Designing a small helical binder for adenylate kinase

The target is adenylate kinase from Planctomycetota: MRIVFIGPPGAGKGTQCKRLAKLLHAAHLSTGDMLRSVDRHSDLGRRIAGYIDDGGFAPDELIMEIVTARLAEIDYNKSCLFDGFPRTLRQAEMFDEILASQNSQIDLVINLEVDRDELVSRLLDRAKVEHRLDDNLSAISTRLQIYSTVTVPLLAYYGEKGIVKTIDATASADIVFERVKACVLGHSGDRPR

The starting design is a 63-residue minibinder: SEDEERMRRFMEAMSDYMIHRDYLENNREELSEEQVELVIRFIEEAHAGVMEYLRWLFYEKPR

Predicted complex (target, then binder):
């Protein structure tokens, strides 16, 4: 079962995804480990070195090669939870193309919603911890506006496939996790007796 | 692990770079000068995160 988590910065997406992966013994495919299969001596490895040394390739091209290589190596016989990708409509379309080439698809999209005031509070607290003095209310508002702009068409794309479940993630992490768990177990056909 | 966290930050930075560049290109005329400067800063932060990981991968990572 392949599940995508979508949520604004500060929604607790990573925390929920980690807890669910542990419960299901599933692969948690965060944006981490995407370069695990990249060989330094391969064609891709040399192109990366060229980018570092002389800026030969744009990051967009590099991202797409890395994502494609990693997605081709996923064991689709196990459940996979995707955190941090896709984040845009373009990324979702490419992801579906790659999965379709492997006779696979996304089964569920969990959209975490958080009240704006709570998001702003969480992001201001994060800025203090990270000592980012220029990450003020104006910068946070701009980040949230960017998120909203790119996420609306993304959710519409998945919504037309009928696979989006929206969860109120303003509540405590434990309450949110129970909602996430119920959503996933109900979808997978696991049923309490 | 420390390597998984480095990779997580790298992929997030790559995605942020693309998102913020596309957002600026598509919305520039609707943004104030201050907002344009903020988005340019976000692009620069994302690019720096990409370069930090690539430098580590090619020159600093243990075999």
């Amino acid at each position: 079962m392949r599940i995508v988590f979508i949520g604004p910065p500060g929604a607790g997406k990573g925390t929920q995804c980690k807890r669910l992966a542990k419960l299901l013994h599933a692969a948690h495919l965060s944006t981490g480990d995407m370069l695990r299969s990249v060989d330094r001596h391969s064609d891709l490895g040399r192109r990366i070195a060229g980018y570092i040394d002389d800026g030969g390739f744009a990051p967009d091209e590099l991202i797409m090669e890395i994502v494609t290589a990693r997605l081709a190596e996923i064991d689709y016989n196990k459940s996979c939870l995707f955190d941090g990708f896709p984040r845009t409509l373009r990324q979702a379309e490419m992801f579906d193309e790659i999965l379709a080439s492997q006779n696979s698809q996304i089964d569920l999209v969990i959209n975490l919603e958080v009240d704006r005031d709570e998001l702003v509070s969480r992001l201001l607290d994060r800025a203090k911890v990270e000592h980012r003095l220029d990450d003020n209310l104006s910068a946070i508002s701009t980040r949230l506006q960017i998120y909203s702009t790119v996420t609306v068409p993304l959710l519409a794309y998945y919504g037309e496939k009928g696979i989006v479940k929206t969860i109120d993630a303003t509540a405590s992490a434990d309450i949110v996790f129970e909602r996430v768990k119920a959503c996933v177990l109900g979808h997978s056909g696991d049923r309490p007796r | 692990s420390e390597d998984e966290e480095r990779m997580r930050r790298f992929m997030e930075a790559m995605s942020d770079y693309m998102i913020h560049r596309d957002y600026l290109e598509n919305n520039r005329e609707e943004l104030s000068e201050e907002q344009v400067e903020l988005v340019i800063r976000f692009i620069e932060e994302a690019h720096a995160g990409v370069m930090e990981y690539l430098r580590w991968l090619f020159y600093e990572k243990p075999r």

All structures and binding outcomes here come from computation, and none has been measured.

What happens when the starting design, our first reference, receives M7Q and I19T? In the binder's first helix, Met7 rests against the target's Gly32, Met34 and Leu35, and Ile19 against its Arg87, Thr88 and Val150. Predicted binding is about the same, so the reference stands. The binder repositions, with Gln7 hydrogen-bonding to the target's Asp33 and Thr19 keeping Val150. New polar contacts may offset the lost packing.

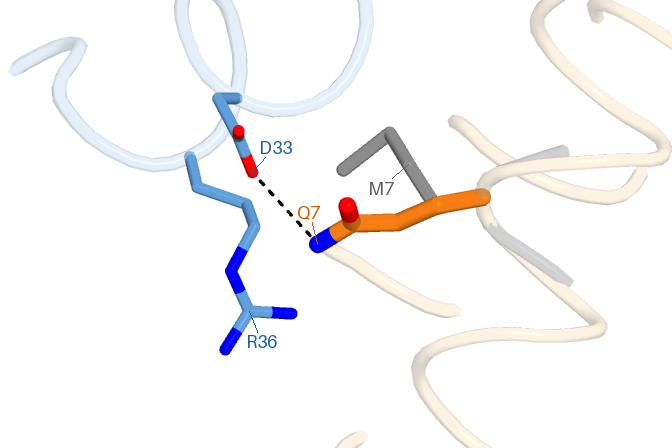
M7Q near the target's Asp33 and Arg36, with the old binder overlaid on the new pose, the old side chain gray, the new one orange and target residues blue. Throughout, dashed lines are the polar contacts of just the one model drawn; some don't hold up in repeat predictions, and the text doesn't count them.

How about Y17N and L38Y? Tyr17 touches the target's Pro59, while Leu38, in the binder's second helix, touches its Ala139. The prediction hardly moves, and neither substitution is kept. Asn17 meets the target's Phe57, and Tyr38 spreads over its Ser138, Ala139 and Thr142. Covering more surface does not automatically help.

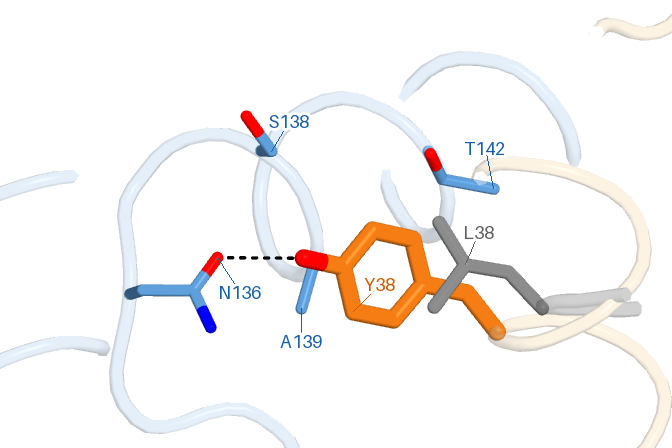
L38Y with the target's Asn136, Ser138, Ala139 and Thr142.

What do Y23S, F42S and F58P do together? Tyr23 hydrogen-bonds to the target's Gln145 and lies against its Ile146 and Thr149. Phe42 covers the target's Ala139, Thr142, Arg143 and Ile146, and Phe58 its Gly45, Ile48, Ala49 and Ile52. The result is a large predicted loss. The variant cannot be placed reliably, plausibly because three aromatic rings vanish at once and proline can disrupt a helix.

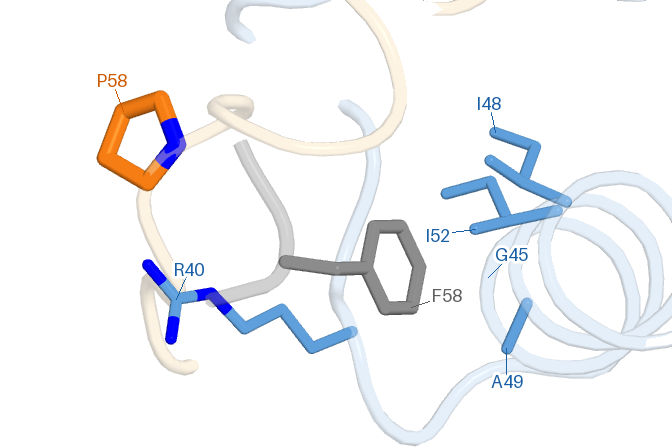
F58P, overlaid on the earlier pose, with the target's Arg40, Gly45, Ile48, Ala49 and Ile52.

What follows from V39A and Y59K in the second helix? Val39 only grazes the target's Thr142 and Ile146, and Tyr59 its Asp53. Predicted binding is weaker. Neither new residue holds a lasting contact, and as the binder moves, its Phe10 leaves the target's Leu35. The old side chains may have supported the binder's shape, since their slight contacts explain little.

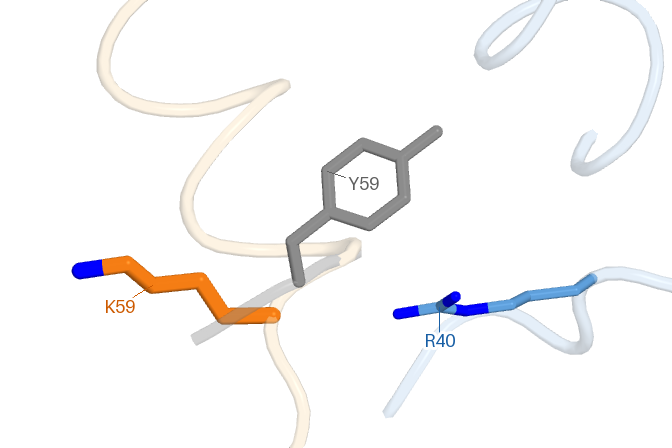
Y59K near the target's Arg40, with the old binder overlaid on the new pose.

How does a variant with R8W, E12T and D16N fare? Arg8 brushes the target's Ser30, Thr31 and Gly32, while Glu12 has a backbone hydrogen bond with its Arg87 and Asp16 a salt bridge to that arginine. This is a predicted loss. Trp8 reaches the target's Leu29 and Phe82 as the binder moves, Thr12 makes only faint contact, and Asn16 replaces the salt bridge with a hydrogen bond. Removing two acids near an arginine may cost more than the tryptophan adds.

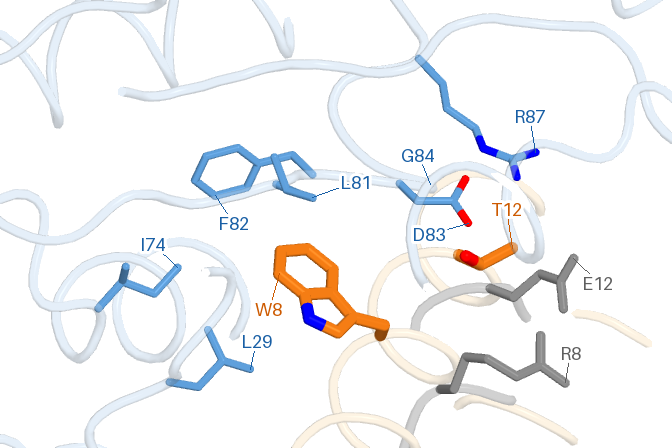
R8W and E12T with target residues including Leu29, Phe82, Asp83 and Arg87.

What if L38Y is paired with M11Q? Leu38 touches the target's Ala139, and Met11 sits against its Thr31, Met34 and Ile66. The pair gives a large predicted gain and becomes the reference. The binder settles differently, with Tyr38 against the target's Thr142 and Gln11 hydrogen-bonding to its Thr31 and to the backbone of Thr31, Gly32 and Asp83. An amide can satisfy polar groups that methionine cannot, though neither substitution is tested alone.

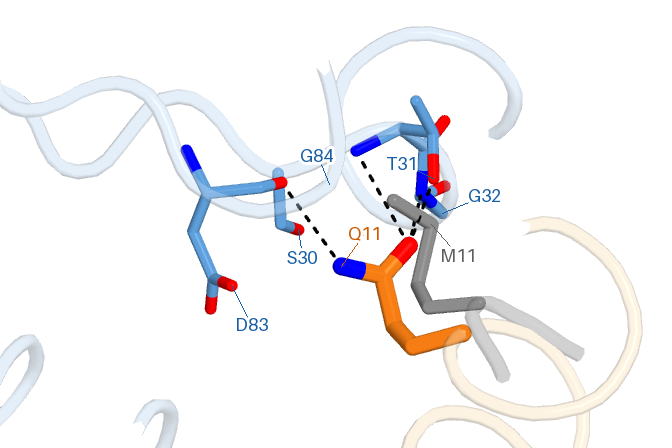
M11Q with the target's Ser30, Thr31, Gly32, Asp83 and Gly84, the old binder overlaid on the new pose.

Where do Q11E, Y17H and H20S take this reference? Gln11 makes the hydrogen bonds just described, Tyr17 now leans on the target's Phe57, and His20 on its Ile146. Predicted binding stays level, and the reference is retained. Glu11 hydrogen-bonds to the target's Ser30 and the backbone of Thr31 and Gly32, while His17 and Ser20 keep their partners. Similar contacts probably account for the similar result.

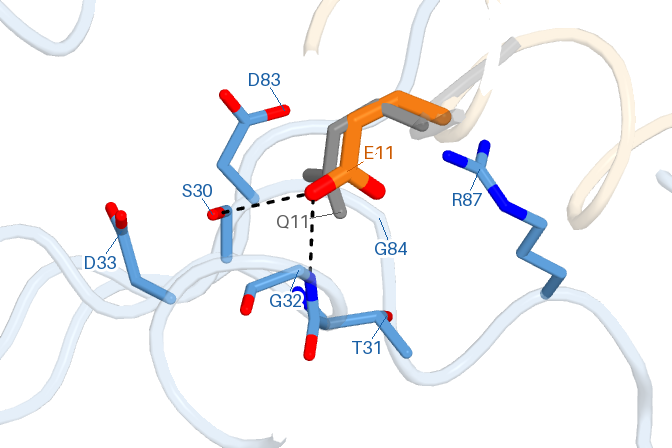
Q11E with target residues including Ser30, Thr31, Gly32 and Asp83.

What comes of R8Y and Y23H? Arg8 sits near the like charge of the target's Arg126, and Tyr23 lies across its Ile146, Thr149 and Val150. Predicted binding weakens. Tyr8 merely skims the target's Lys18, and His23 keeps the same neighbors. The contacts offer no clear explanation, although a smaller, more polar ring may suit this largely nonpolar patch less well.

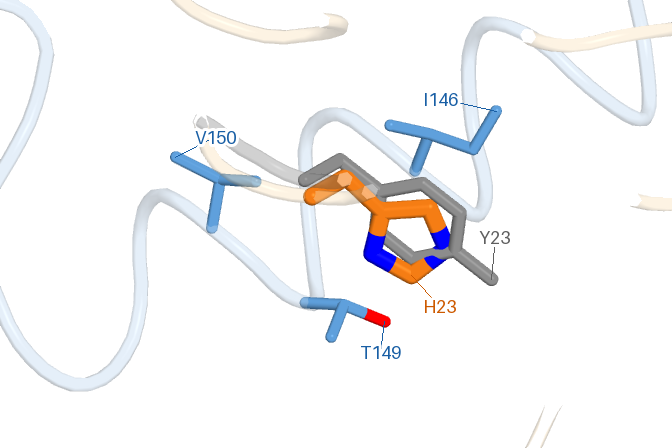
Y23H with the target's Ile146, Thr149 and Val150.

And if the substitutions are F10K and D16W? Phe10 covers the target's Thr31, Gly32 and Leu35, and Asp16 now forms a salt bridge with its Arg143. A large predicted loss follows. Lys10 finds no stable partner, Trp16 presses against the target's Pro9 and Arg143, and the binder's Met7 loses its hold. Lost packing, a lost charge pair and added bulk could each contribute.

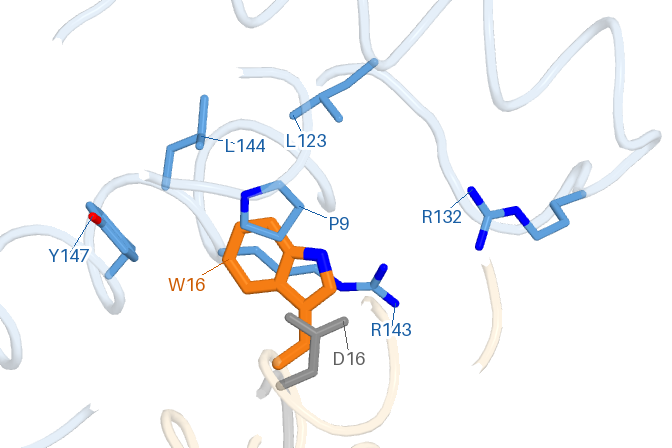
D16W with target residues including Pro9, Arg132, Arg143 and Tyr147.

What is the effect of E5D, F10L and I19L? Glu5 has no consistent partner, Phe10 covers the same patch, and Ile19 nestles among the target's Arg87, Ile146, Tyr147 and Val150. The variant is predicted to bind more weakly. Asp5 remains unengaged, Leu10 only brushes the target's Leu35, and Leu19 loses its Ile146 and Tyr147 contacts. Even chemically similar replacements can apparently spoil a fit.

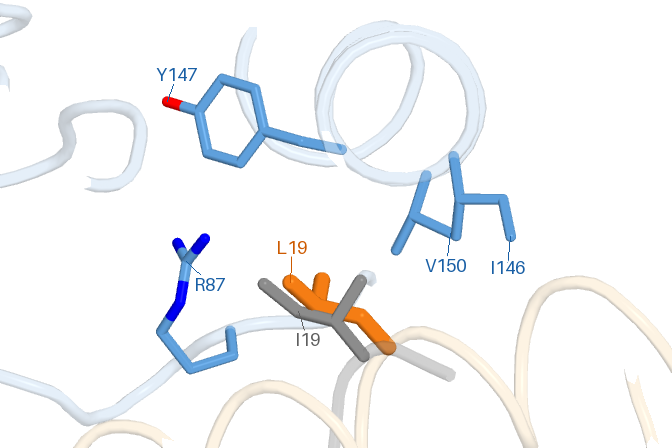
I19L with the target's Arg87, Ile146, Tyr147 and Val150.

How does the design respond to E12D, Y17F and K61R? Glu12 forms salt bridges with the target's Arg126 and Arg143, Tyr17 touches its Phe57, and Lys61, in the binder's tail, lies near its Arg36. There is no real predicted change, so the reference stays. Asp12 still pairs with Arg126, Phe17 still meets Phe57, and Arg61 still faces a like charge. Preserving the charges and the ring seems sufficient here.

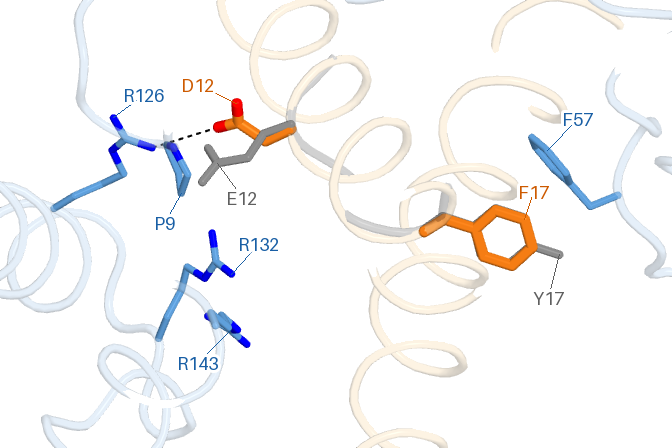
E12D and Y17F with the target's Pro9, Phe57, Arg126, Arg132 and Arg143.

What about M7E, E29D and Y38L? Met7 lies against the target's Gly32, Asp33 and Arg36, Glu29 makes no lasting contact, and Tyr38 touches the target's Thr142. Predicted binding is stronger, and all three carry forward into a new reference. Glu7 stays against Gly32 while adding a hydrogen bond to the target's Ser30 and a salt bridge to Arg36. Asp29 remains free, and Leu38 keeps Thr142. An acid suits these polar neighbors, but its share of the gain is unknown.

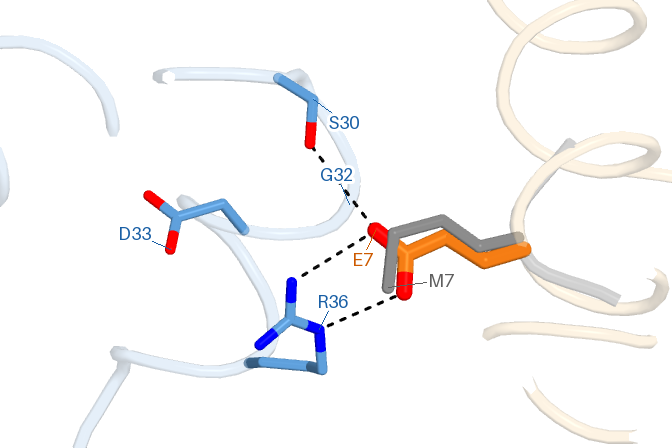
M7E with the target's Ser30, Gly32, Asp33 and Arg36.

What do E7Y and F42D bring? Glu7 holds the target's Ser30, Gly32 and Arg36, and Phe42 lies on its Thr142, Arg143 and Ile146. They bring a predicted loss. Tyr7 keeps the hydrogen bond but cannot form the salt bridge, Asp42 disengages, and the binder's Glu45 loses its pairing with Arg143. A short acid is probably a poor stand-in for a ring on this surface, though either substitution could contribute.

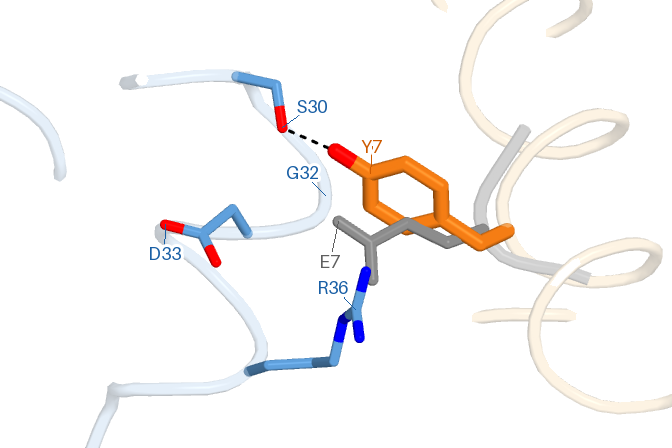
E7Y with the target's Ser30, Gly32, Asp33 and Arg36.

How do E12P, D22L and Y23H play out? Glu12 pairs with the target's Arg126, Asp22 touches its Thr88 and Val150, and Tyr23 spans its Ile146, Thr149 and Val150. Predicted binding is far weaker. Pro12 loses the salt bridge, Leu22 retains only Thr88, and His23 only Ile146. Proline may distort the first helix just as the contacts farther along it thin out.

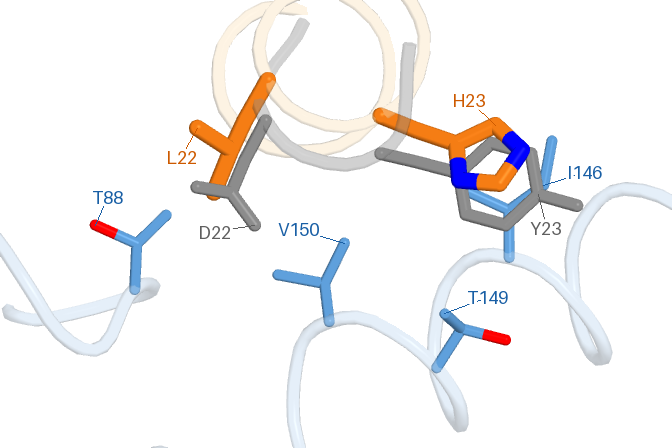
Y23H and D22L with the target's Thr88, Ile146, Thr149 and Val150.

What happens with E7A, R8K and N27H? Glu7 engages the target's Ser30, Gly32 and Arg36, Arg8 pairs with its Glu130 while lying near its Arg126, and Asn27 grazes its Thr149. Predicted binding is essentially unchanged, and the reference holds. Ala7 keeps only Gly32, Lys8 disengages, and His27 settles against Thr149. A salt bridge from the binder's Asp16 to the target's Arg143 may compensate, but Glu7's bridge evidently is not essential.

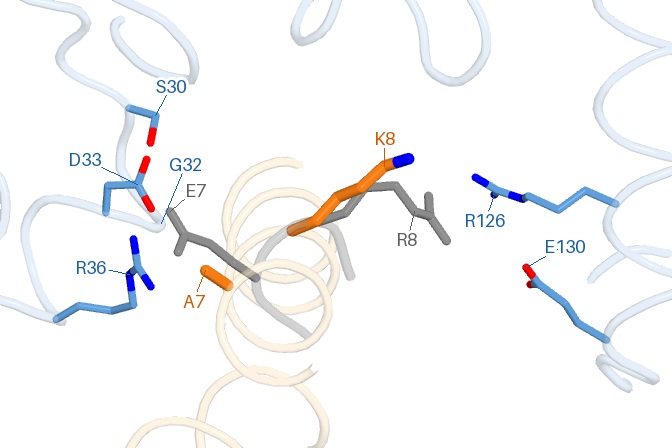
E7A and R8K with the target's Ser30, Gly32, Asp33, Arg36, Arg126 and Glu130.

Where do Q11V, S15D and D22E lead? Gln11 now hydrogen-bonds to the target's Ser30, Ser15 lightly touches its Arg87, and Asp22 meets its Thr88 and Val150. The predicted outcome is a draw, leaving the reference in place. Val11 makes only glancing contacts, Glu22 keeps both partners, and Asp15 forms salt bridges with the target's Lys13 and Arg87. These may make up for the missing hydrogen bond.

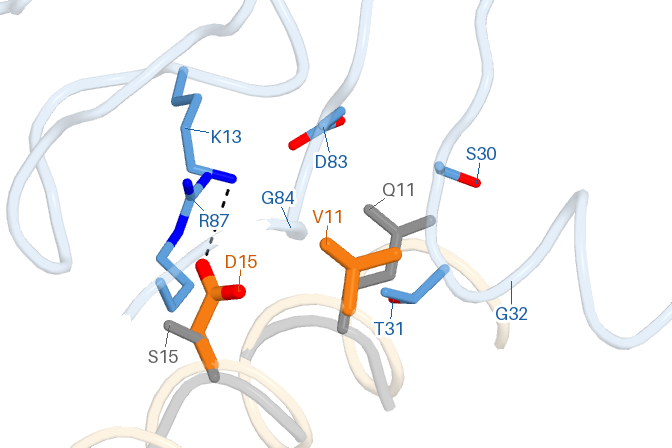
Q11V and S15D with target residues including Lys13, Ser30, Asp83 and Arg87.

What do F10Q and R63Y change? Phe10 covers the target's Thr31, Gly32 and Leu35, and the binder's terminal Arg63 lies near the like charge of the target's Arg40. Predicted binding is much the same, so neither is adopted. Tyr63 finds no regular partner, while Gln10 keeps Leu35 and hydrogen-bonds to Thr31. Glutamine may replace some of the ring's packing with a polar contact.

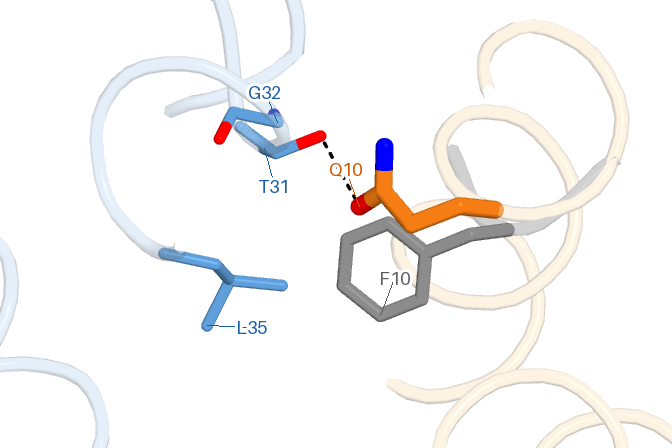
F10Q with the target's Thr31, Gly32 and Leu35.

The best design overall differs from the start by M7E, M11Q and E29D, with position 38 back at leucine. It has a confidently modelled interface and far stronger predicted binding: SEDEERERRFQEAMSDYMIHRDYLENNRDELSEEQVELVIRFIEEAHAGVMEYLRWLFYEKPR

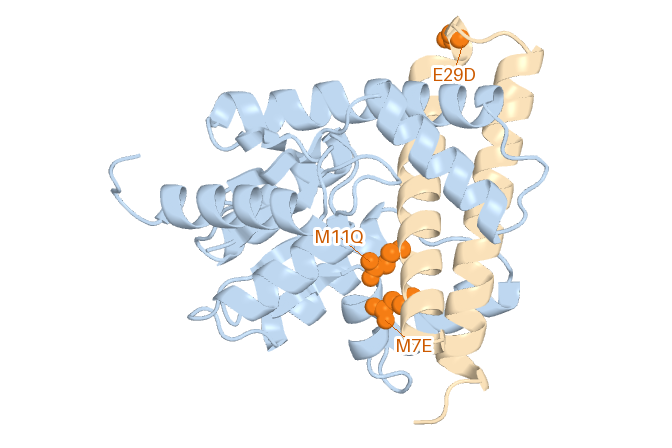
The final complex, with the target pale blue, the binder pale orange and side chains that differ from the start as orange spheres.

Near the target's Ser30 to Arg36, the predictions favor a binder with glutamate at 7 and glutamine at 11 over the original methionines, although other residues pass in some combinations. Binder position 10 appears to need a good fit against the target's Thr31 and Leu35, which phenylalanine or glutamine provides. An acid at 12 suits the target's Arg126, while positions 17 and 38 accept varied side chains.

The predictions also favor keeping the binder's hydrophobic contacts: Ile19, Tyr23 and Phe42 around the target's Ile146, and Phe58 against its Ile48 and Ile52. They argue against proline within the helices, small or more polar replacements at 23 and 42, lysine at 10, large rings at 8 or 16, and altering Val39 and Tyr59 together. Since every variant combines substitutions, these preferences remain inferences about any single position.